Biochemist: How does a binder cover exposed hydrophobic side chains when they sit among carboxylates, which are costly to take out of water? That is the problem at this site on a bacterial carrier domain-containing protein.

The target sequence: MESFERELLELICTTCNLTDVDMDKVASNDPLIGPESPLGTDSLDALEIAVTIQQKYGVRMDSENTSRIVLQSLATLAEYIKKNEPVCN

The starting minibinder, 92 residues long: SMMADEMIRLQQQVVRALENGESTDGFLAKLREIAERADESDPILADAVKIYREMAKFKERTAGQDDPDVAKLAAYYFKIAIGPTEEKRRRQ

A model of the two together, with the target as the first chain:
């Protein structure tokens, strides 16, 4: 797991109040949302994550389709932020 | 319960308001009043109160940001959350 993906995982755990997560057991391509996710997150958590990421990194996550694609995994989220983050933020 | 039914109806109105770019304030105020009285040891009421708290948190976090696409995204996720609570209510 890249260091930025680890930062995102820590942010997600803080945002969603996930206190029982073993971060060393979360893989870059594991699902972030839903019953198959090691995080145990739901749709309310997905919204909180989307709002947090948009506000922190200045990226747009404001459609159903974009949010679902971007929030598939730490890998997809990290790649999206790196490609879309405004310069000088 | 009658309290859970009313909360779900108000939450559906919040969802419609978000979808249509309308104010959620009246519905959230009514939800707040009910949530203050809800016995959260009842799992149906606890779920409904959790959804309300997330709706209020979303409103606070996005205050001053009039973005109709973000509002529609919130409506999408809130609608998914309401579904399981509505199903549990029907079993009572």

Structural biologist: The binder meets that surface with helices 3 and 4. All structures and binding outcomes here are computed predictions, not measurements. Each variant is compared with the baseline, the best design so far.

Biochemist: What happens with Lys50→Asn/Lys57→Ile in the binder's helix 3?

Structural biologist: It ranks worse. The lysines form salt bridges with target Asp42 and Glu48, respectively, while their replacements hardly reach the target. Losing two positive charges beside an acidic surface is the likely cost.

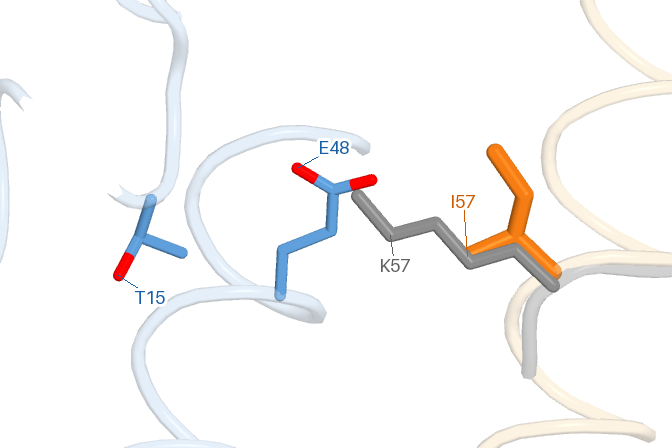
Lys57→Ile near target Thr15 and Glu48, with the old side chain gray, the new one orange and target residues blue. In every panel, a dashed line is a polar contact in that particular model; the discussion ignores those that don't recur across predictions.

Biochemist: And Gln65→Leu/Ile80→Phe?

Structural biologist: That is a far poorer predicted binder. Loop position 65 still grazes target Gln55, and position 80 in helix 4 still rests on target Ser43. Elsewhere, binder Tyr76 gains a hydrogen bond, but Phe58, Arg61 and Leu73 lose contacts, suggesting a shifted fit.

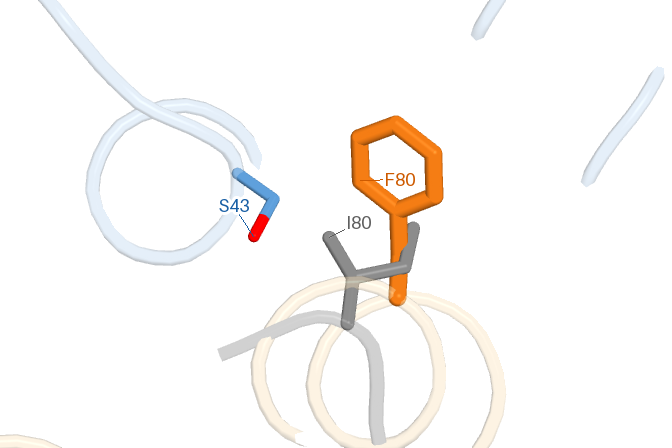
Ile80→Phe beside target Ser43.

Biochemist: What about Lys50→Arg/Asp69→Ala?

Structural biologist: It is superior by the score and becomes the baseline. Arginine's broad guanidinium group pairs with target Asp42 and Asp45, where lysine reaches only Asp42. In helix 4, Ala69 gives up a salt bridge to target Arg60 but removes a negative charge beside target Asp62. Either edit could account for the gain.

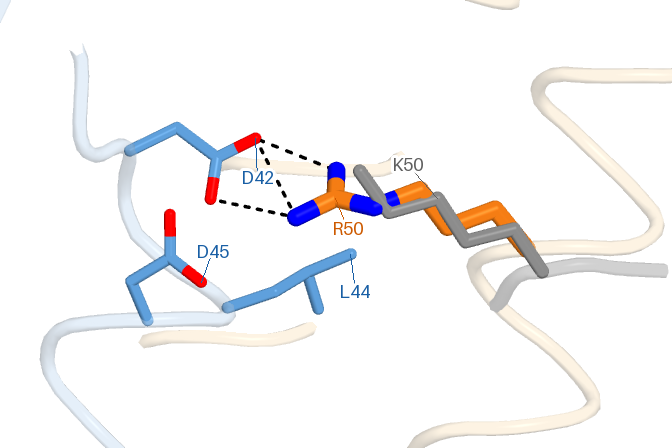
Lys50→Arg with target Asp42, Leu44 and Asp45.

Biochemist: From there, Arg50→Tyr/Ala69→Asp?

Structural biologist: This ranks worse. Tyrosine lies against target Leu44 and hydrogen-bonds to target Asp42, but cannot form arginine's salt bridges. Asp69 again brings like charge near target Asp62, without recovering its own bridge.

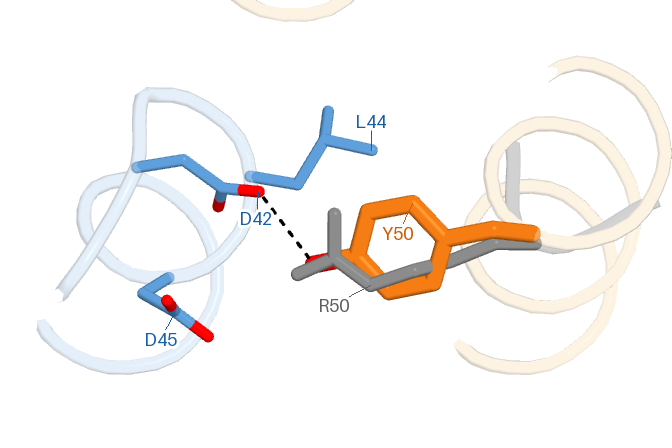
Arg50→Tyr with target Asp42, Leu44 and Asp45.

Biochemist: Suppose the pair is Arg50→Tyr/Arg89→Gln.

Structural biologist: It is also inferior by the score. Position 89 in helix 4 goes from no stable contact to just brushing target Asp42, so the lost salt bridges at binder position 50 seem the likelier cause.

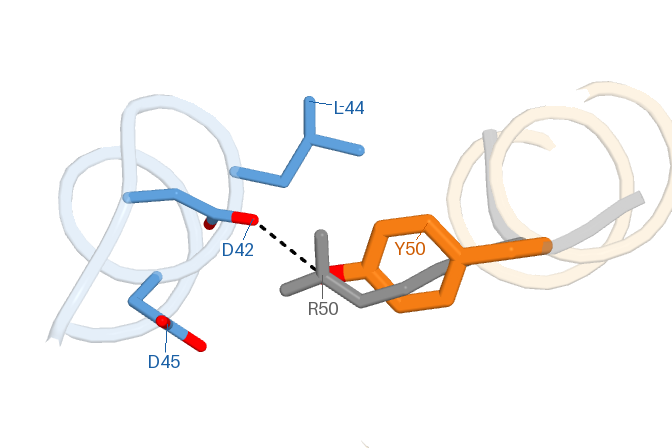
Arg50→Tyr beside target Asp42, Leu44 and Asp45.

Biochemist: How does Lys30→Glu/Phe58→Val fare?

Structural biologist: Predicted binding is poorer. Phe58 in helix 3 spans target Leu47 and Val51, whereas the smaller valine reaches only Leu47, probably leaving that hydrophobic patch less covered. Position 30 in helix 2 makes no lasting contact either way. Binder Arg50 also loses its bridge to target Asp45.

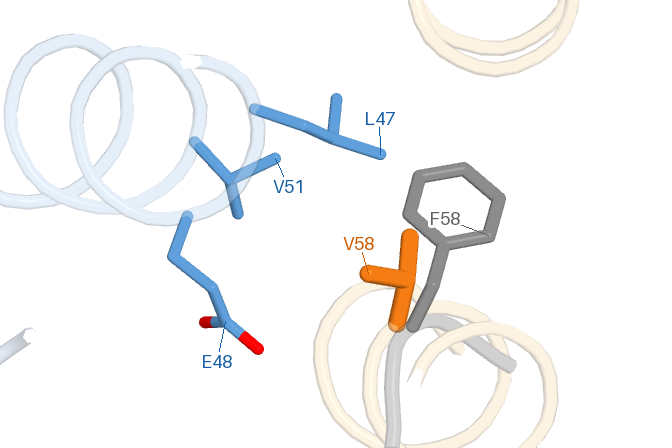
Phe58→Val with target Leu47, Glu48 and Val51.

Biochemist: And Ala48→Leu/Lys57→Arg, both in helix 3?

Structural biologist: The variant ranks better, and both edits carry forward. Arg57 keeps the salt bridge to target Glu48 and adds a hydrogen bond to the backbone of target Thr15, a plausible source of the gain. Binder Leu48 has no steady contact with the target, though it could help indirectly.

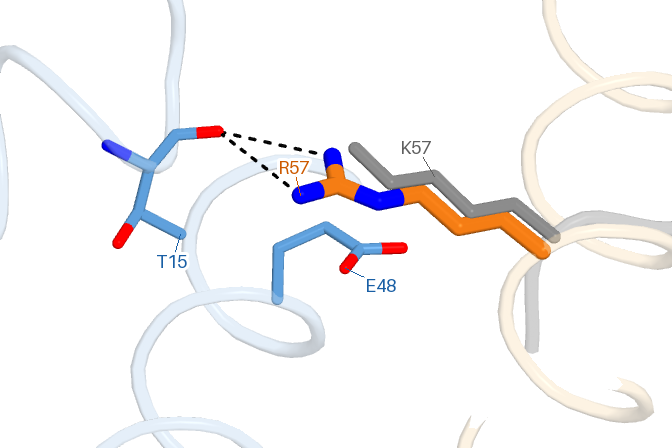
Lys57→Arg with target Thr15 and Glu48.

Biochemist: What does Arg50→Tyr/Leu73→Arg do?

Structural biologist: It ranks far worse, with no reliable placement on the target. In the baseline, Leu73 in helix 4 fits against target Asp62, Ser63 and Ser67. A long, charged side chain may be hard to accommodate there, compounding the loss of Arg50.

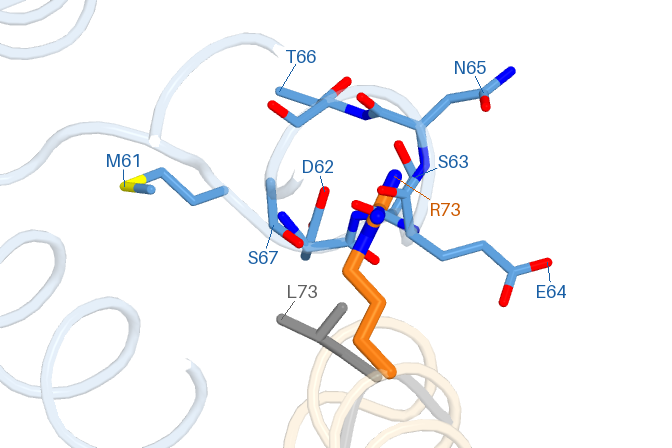
Leu73→Arg, laid onto the baseline's pose, near target Asp62, Ser63 and Ser67.

Biochemist: What of Arg50→Ala/Arg61→Tyr?

Structural biologist: It is far inferior by the score, and its pose is uncertain. The baseline's Arg61, in helix 3, bridges to target Glu48, lies over target Val51 and hydrogen-bonds to target Thr52 and Gln55. Removing both arginines presumably strips that helix of two polar anchors.

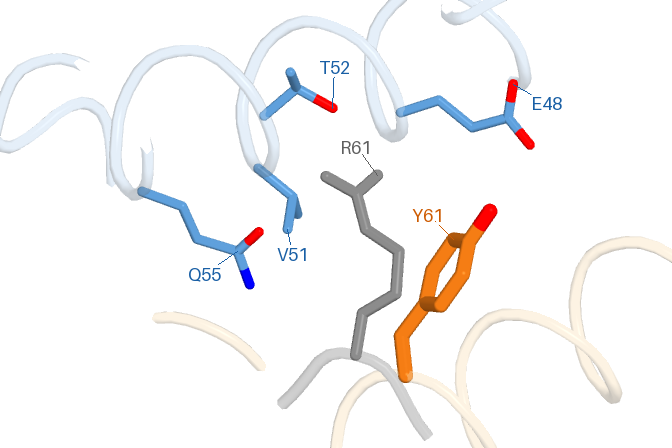
Arg61→Tyr with target Glu48, Val51, Thr52 and Gln55.

Biochemist: How about Leu73→Phe/Phe78→Met in helix 4?

Structural biologist: That makes a much poorer predicted binder. Phe73 reaches new partners, the target's Leu47, Ala50, Val51 and Met61, but leaves its Asp62 and Ser67. Met78 keeps target Leu47 and loses Leu44, while binder Arg57 and Arg61 each drop a hydrogen bond. The new packing may come at the expense of the surrounding fit.

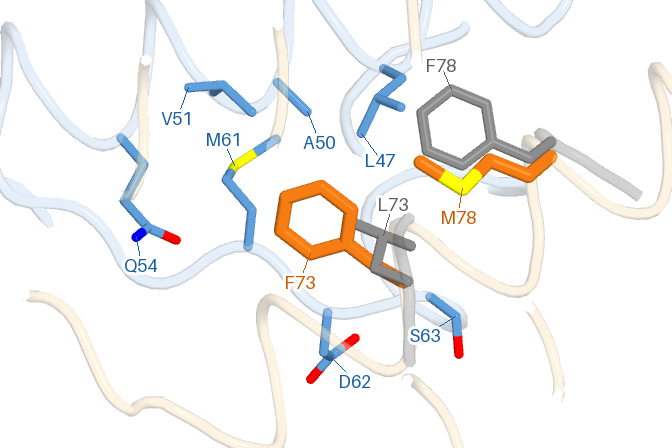
Leu73→Phe/Phe78→Met near target Leu47, Ala50, Val51, Met61 and Ser63.

Biochemist: On the same helix, Tyr76→Gly/Ile80→Asn?

Structural biologist: It ranks far worse and cannot be placed with confidence. In the baseline, Tyr76 leans on target Glu64 and Ile80 on target Ser43. Glycine and asparagine offer less packing surface and favor helices less, and either effect could matter.

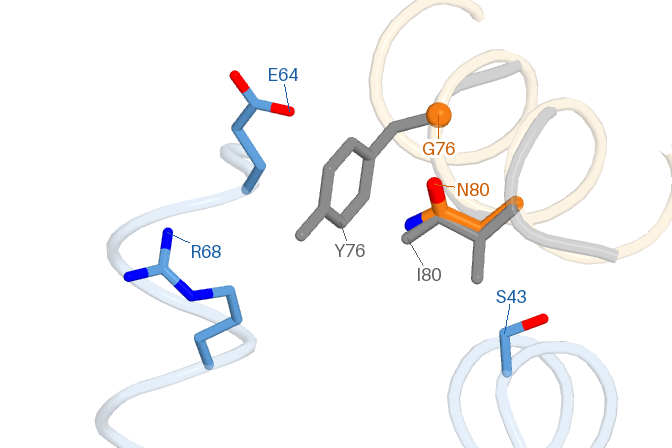
Tyr76→Gly/Ile80→Asn, laid onto the baseline's pose, near target Ser43, Glu64 and Arg68.

Biochemist: And Phe58→Leu/Tyr77→Val?

Structural biologist: By the score, it is far inferior. Tyr77 in helix 4 nestles against target Ser43, Ala46, Leu47 and Ser67, hydrogen-bonding with both serines. Valine retains some packing but neither bond, and Leu58 only skims target Val51. Both replacements seem too small for the spaces the rings fill.

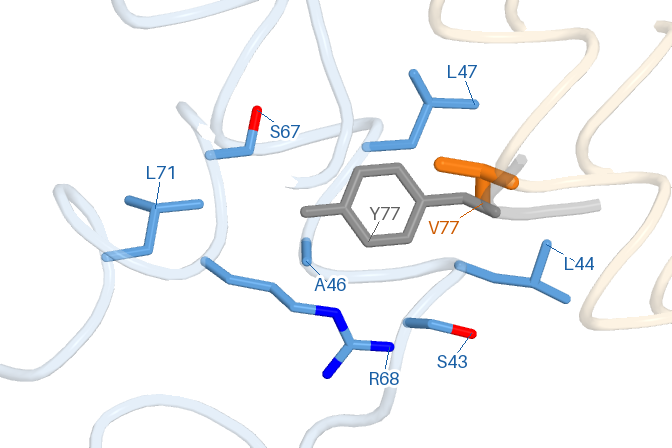
Tyr77→Val among target Ser43, Leu44, Ala46, Leu47 and Ser67.

Biochemist: Where does Arg50→Tyr/Gln65→Ala land?

Structural biologist: It ranks worse. Tyr50 again trades the salt bridges for a hydrogen bond to target Asp42. Binder Gln65 hydrogen-bonds to target Gln55 in this baseline, and alanine loses that contact, so both edits may contribute.

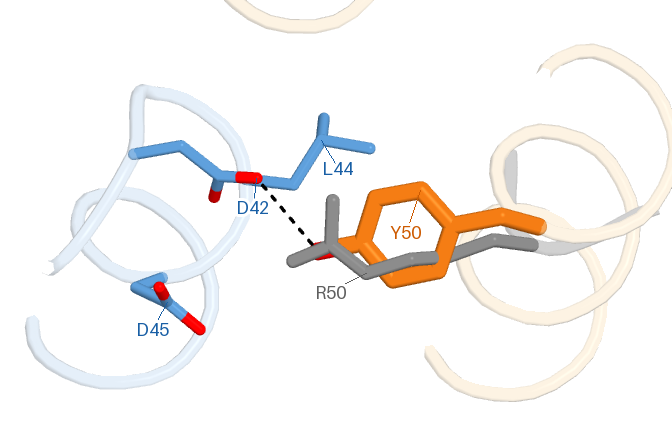
Arg50→Tyr near target Asp42, Leu44 and Asp45.

Biochemist: What follows from Ile51→Trp/Phe58→His?

Structural biologist: Predicted binding is far poorer. Despite its bulk, Trp51 in helix 3 only grazes target Leu44, as isoleucine does. His58 keeps target Leu47 but loses Val51, and its polar ring probably suits that patch less. Valine, leucine and histidine all cover less of it than phenylalanine.

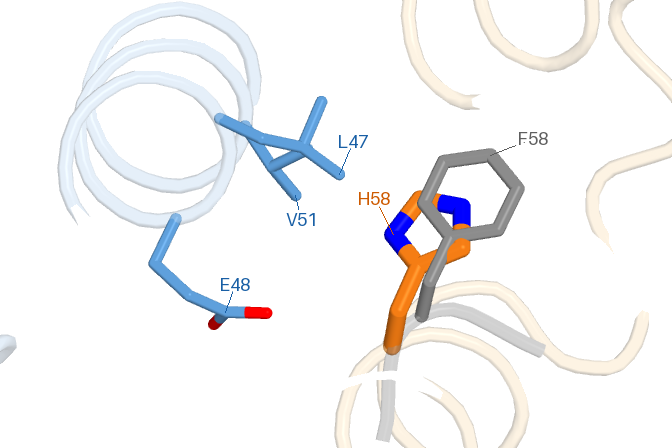
Phe58→His with target Leu47, Glu48 and Val51.

Biochemist: And Gln65→Ile/Tyr77→Gln?

Structural biologist: This one ranks far worse. Gln77 preserves the backbone hydrogen bond with target Ser43 but loses touch with target Ala46 and Ser67. Ile65 also gives up the hydrogen bond to target Gln55. A flexible amide appears to be a poor substitute for a ring that both packs and positions a hydroxyl.

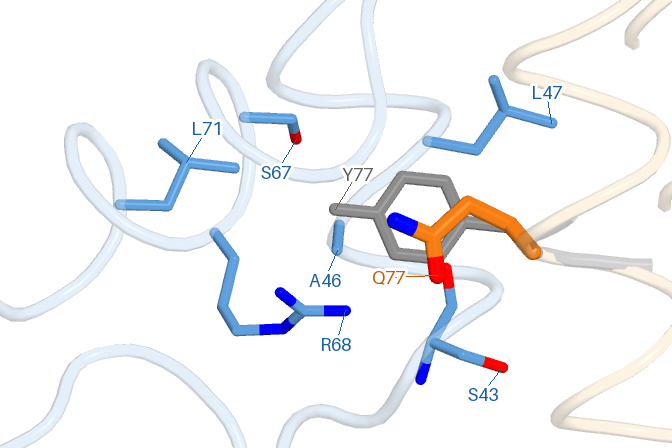
Tyr77→Gln among target Ser43, Ala46, Leu47 and Ser67.

Biochemist: How does Arg50→Tyr/Tyr76→Glu compare?

Structural biologist: It is far inferior by the score. The Arg50 salt bridges disappear, and binder Phe58 loses target Leu47 and Val51. Glu76 gains a hydrogen bond to the backbone of target Glu64, but setting one acid against another may offset that.

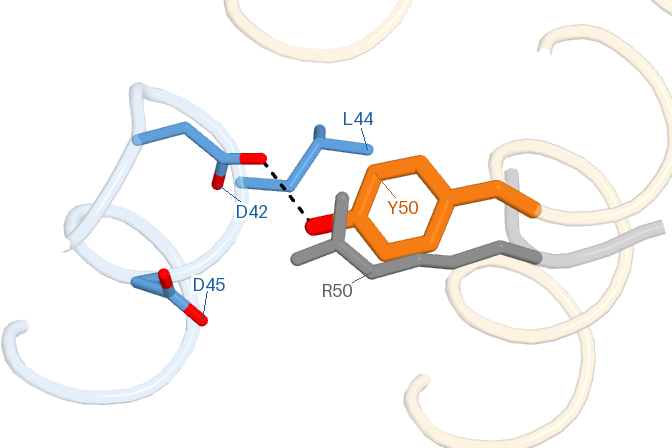
Arg50→Tyr alongside target Asp42, Leu44 and Asp45.

Biochemist: What about Arg50→Glu/Arg61→Asn?

Structural biologist: The result is a far poorer predicted binder. Glu50 puts negative charge near target Asp42, probably turning attraction into repulsion. Of arginine's whole network, the short Asn61 retains only the backbone hydrogen bond with target Gln55.

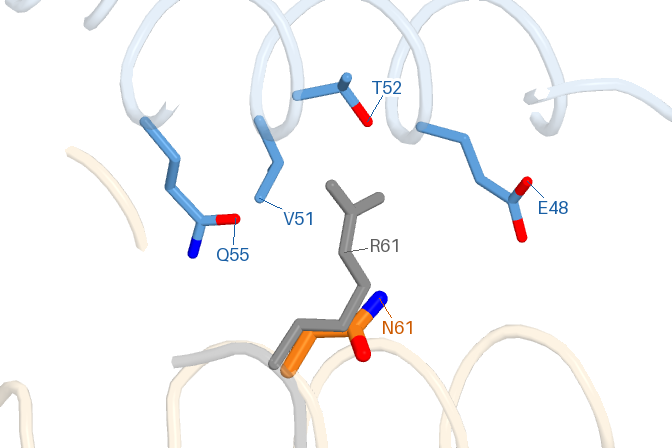
Arg61→Asn with target Glu48, Val51, Thr52 and Gln55.

Biochemist: And Glu54→Gly/Val70→Leu?

Structural biologist: It ranks better and becomes the baseline. In helix 3, Gly54 sacrifices packing against target Leu44 and Glu48 but removes a like charge beside that glutamate. In helix 4, Leu70 settles against target Val51, where valine scarcely meets the target. Relieved repulsion, added hydrophobic contact or both could explain it.

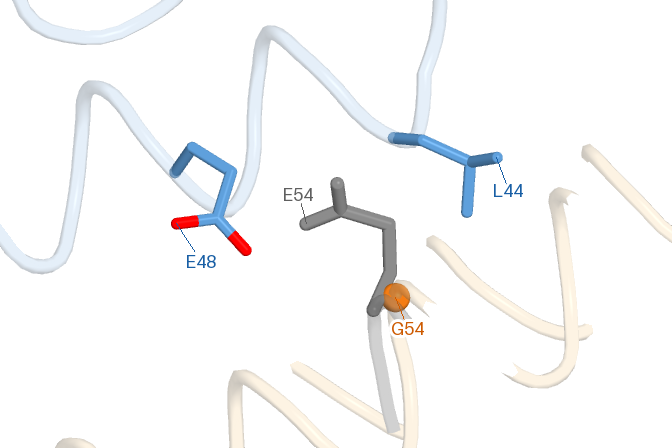
Glu54→Gly near target Leu44 and Glu48.

Biochemist: What happens with Arg61→Leu/Tyr77→Gln?

Structural biologist: It ranks far worse. Leu61 still covers target Val51 but loses the salt bridge to target Glu48 and the hydrogen bond to target Thr52. Gln77 touches only target Leu47. The remaining packing apparently cannot make up for the lost polar contacts.

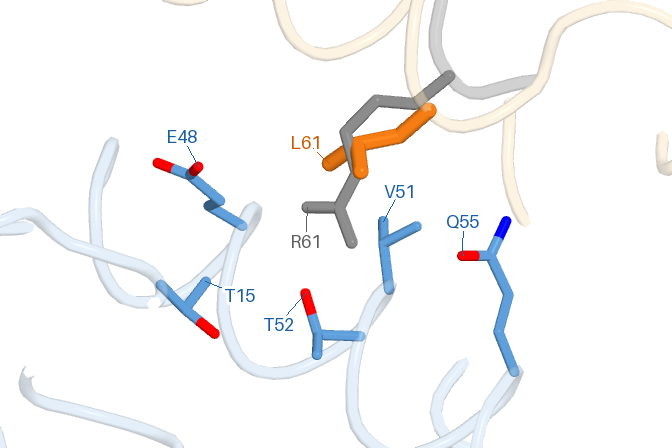
Arg61→Leu with target Glu48, Val51, Thr52 and Gln55.

Biochemist: Which design is best overall?

Structural biologist: The one carrying Ala48→Leu/Lys50→Arg/Glu54→Gly/Lys57→Arg/Asp69→Ala/Val70→Leu. It ranks far better than the start, and its interface is predicted with confidence.

Its sequence: SMMADEMIRLQQQVVRALENGESTDGFLAKLREIAERADESDPILADLVRIYRGMARFKERTAGQDDPALAKLAAYYFKIAIGPTEEKRRRQ

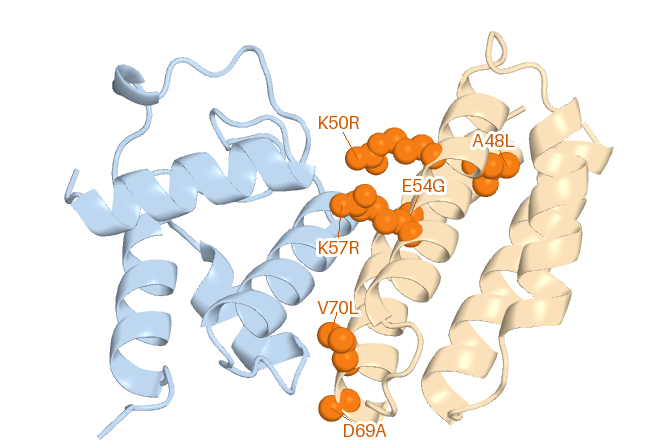
The final complex, with the target pale blue, the binder pale orange and side chains that differ from the start as orange spheres.

Biochemist: So what does this target want from a binder?

Structural biologist: The predictions favor an aromatic center edged with arginines, though paired edits leave each residue's share uncertain. Binder Phe58 and Phe78 together cover target Leu44, Leu47 and Val51, while Tyr77 combines packing with a hydrogen bond to target Ser67. Binder Leu70, Leu73, Tyr76 and Ile80 extend the contact. Around them, binder Arg50 pairs with target Asp42 and Asp45, and binder Arg57 and Arg61 with target Glu48.

At binder positions 54 and 69, the predictions favor small, neutral residues. They disfavor acids facing the target's carboxylates, neutral replacements for the arginines, smaller side chains in place of the central rings, and extra bulk at binder positions 73 and 80.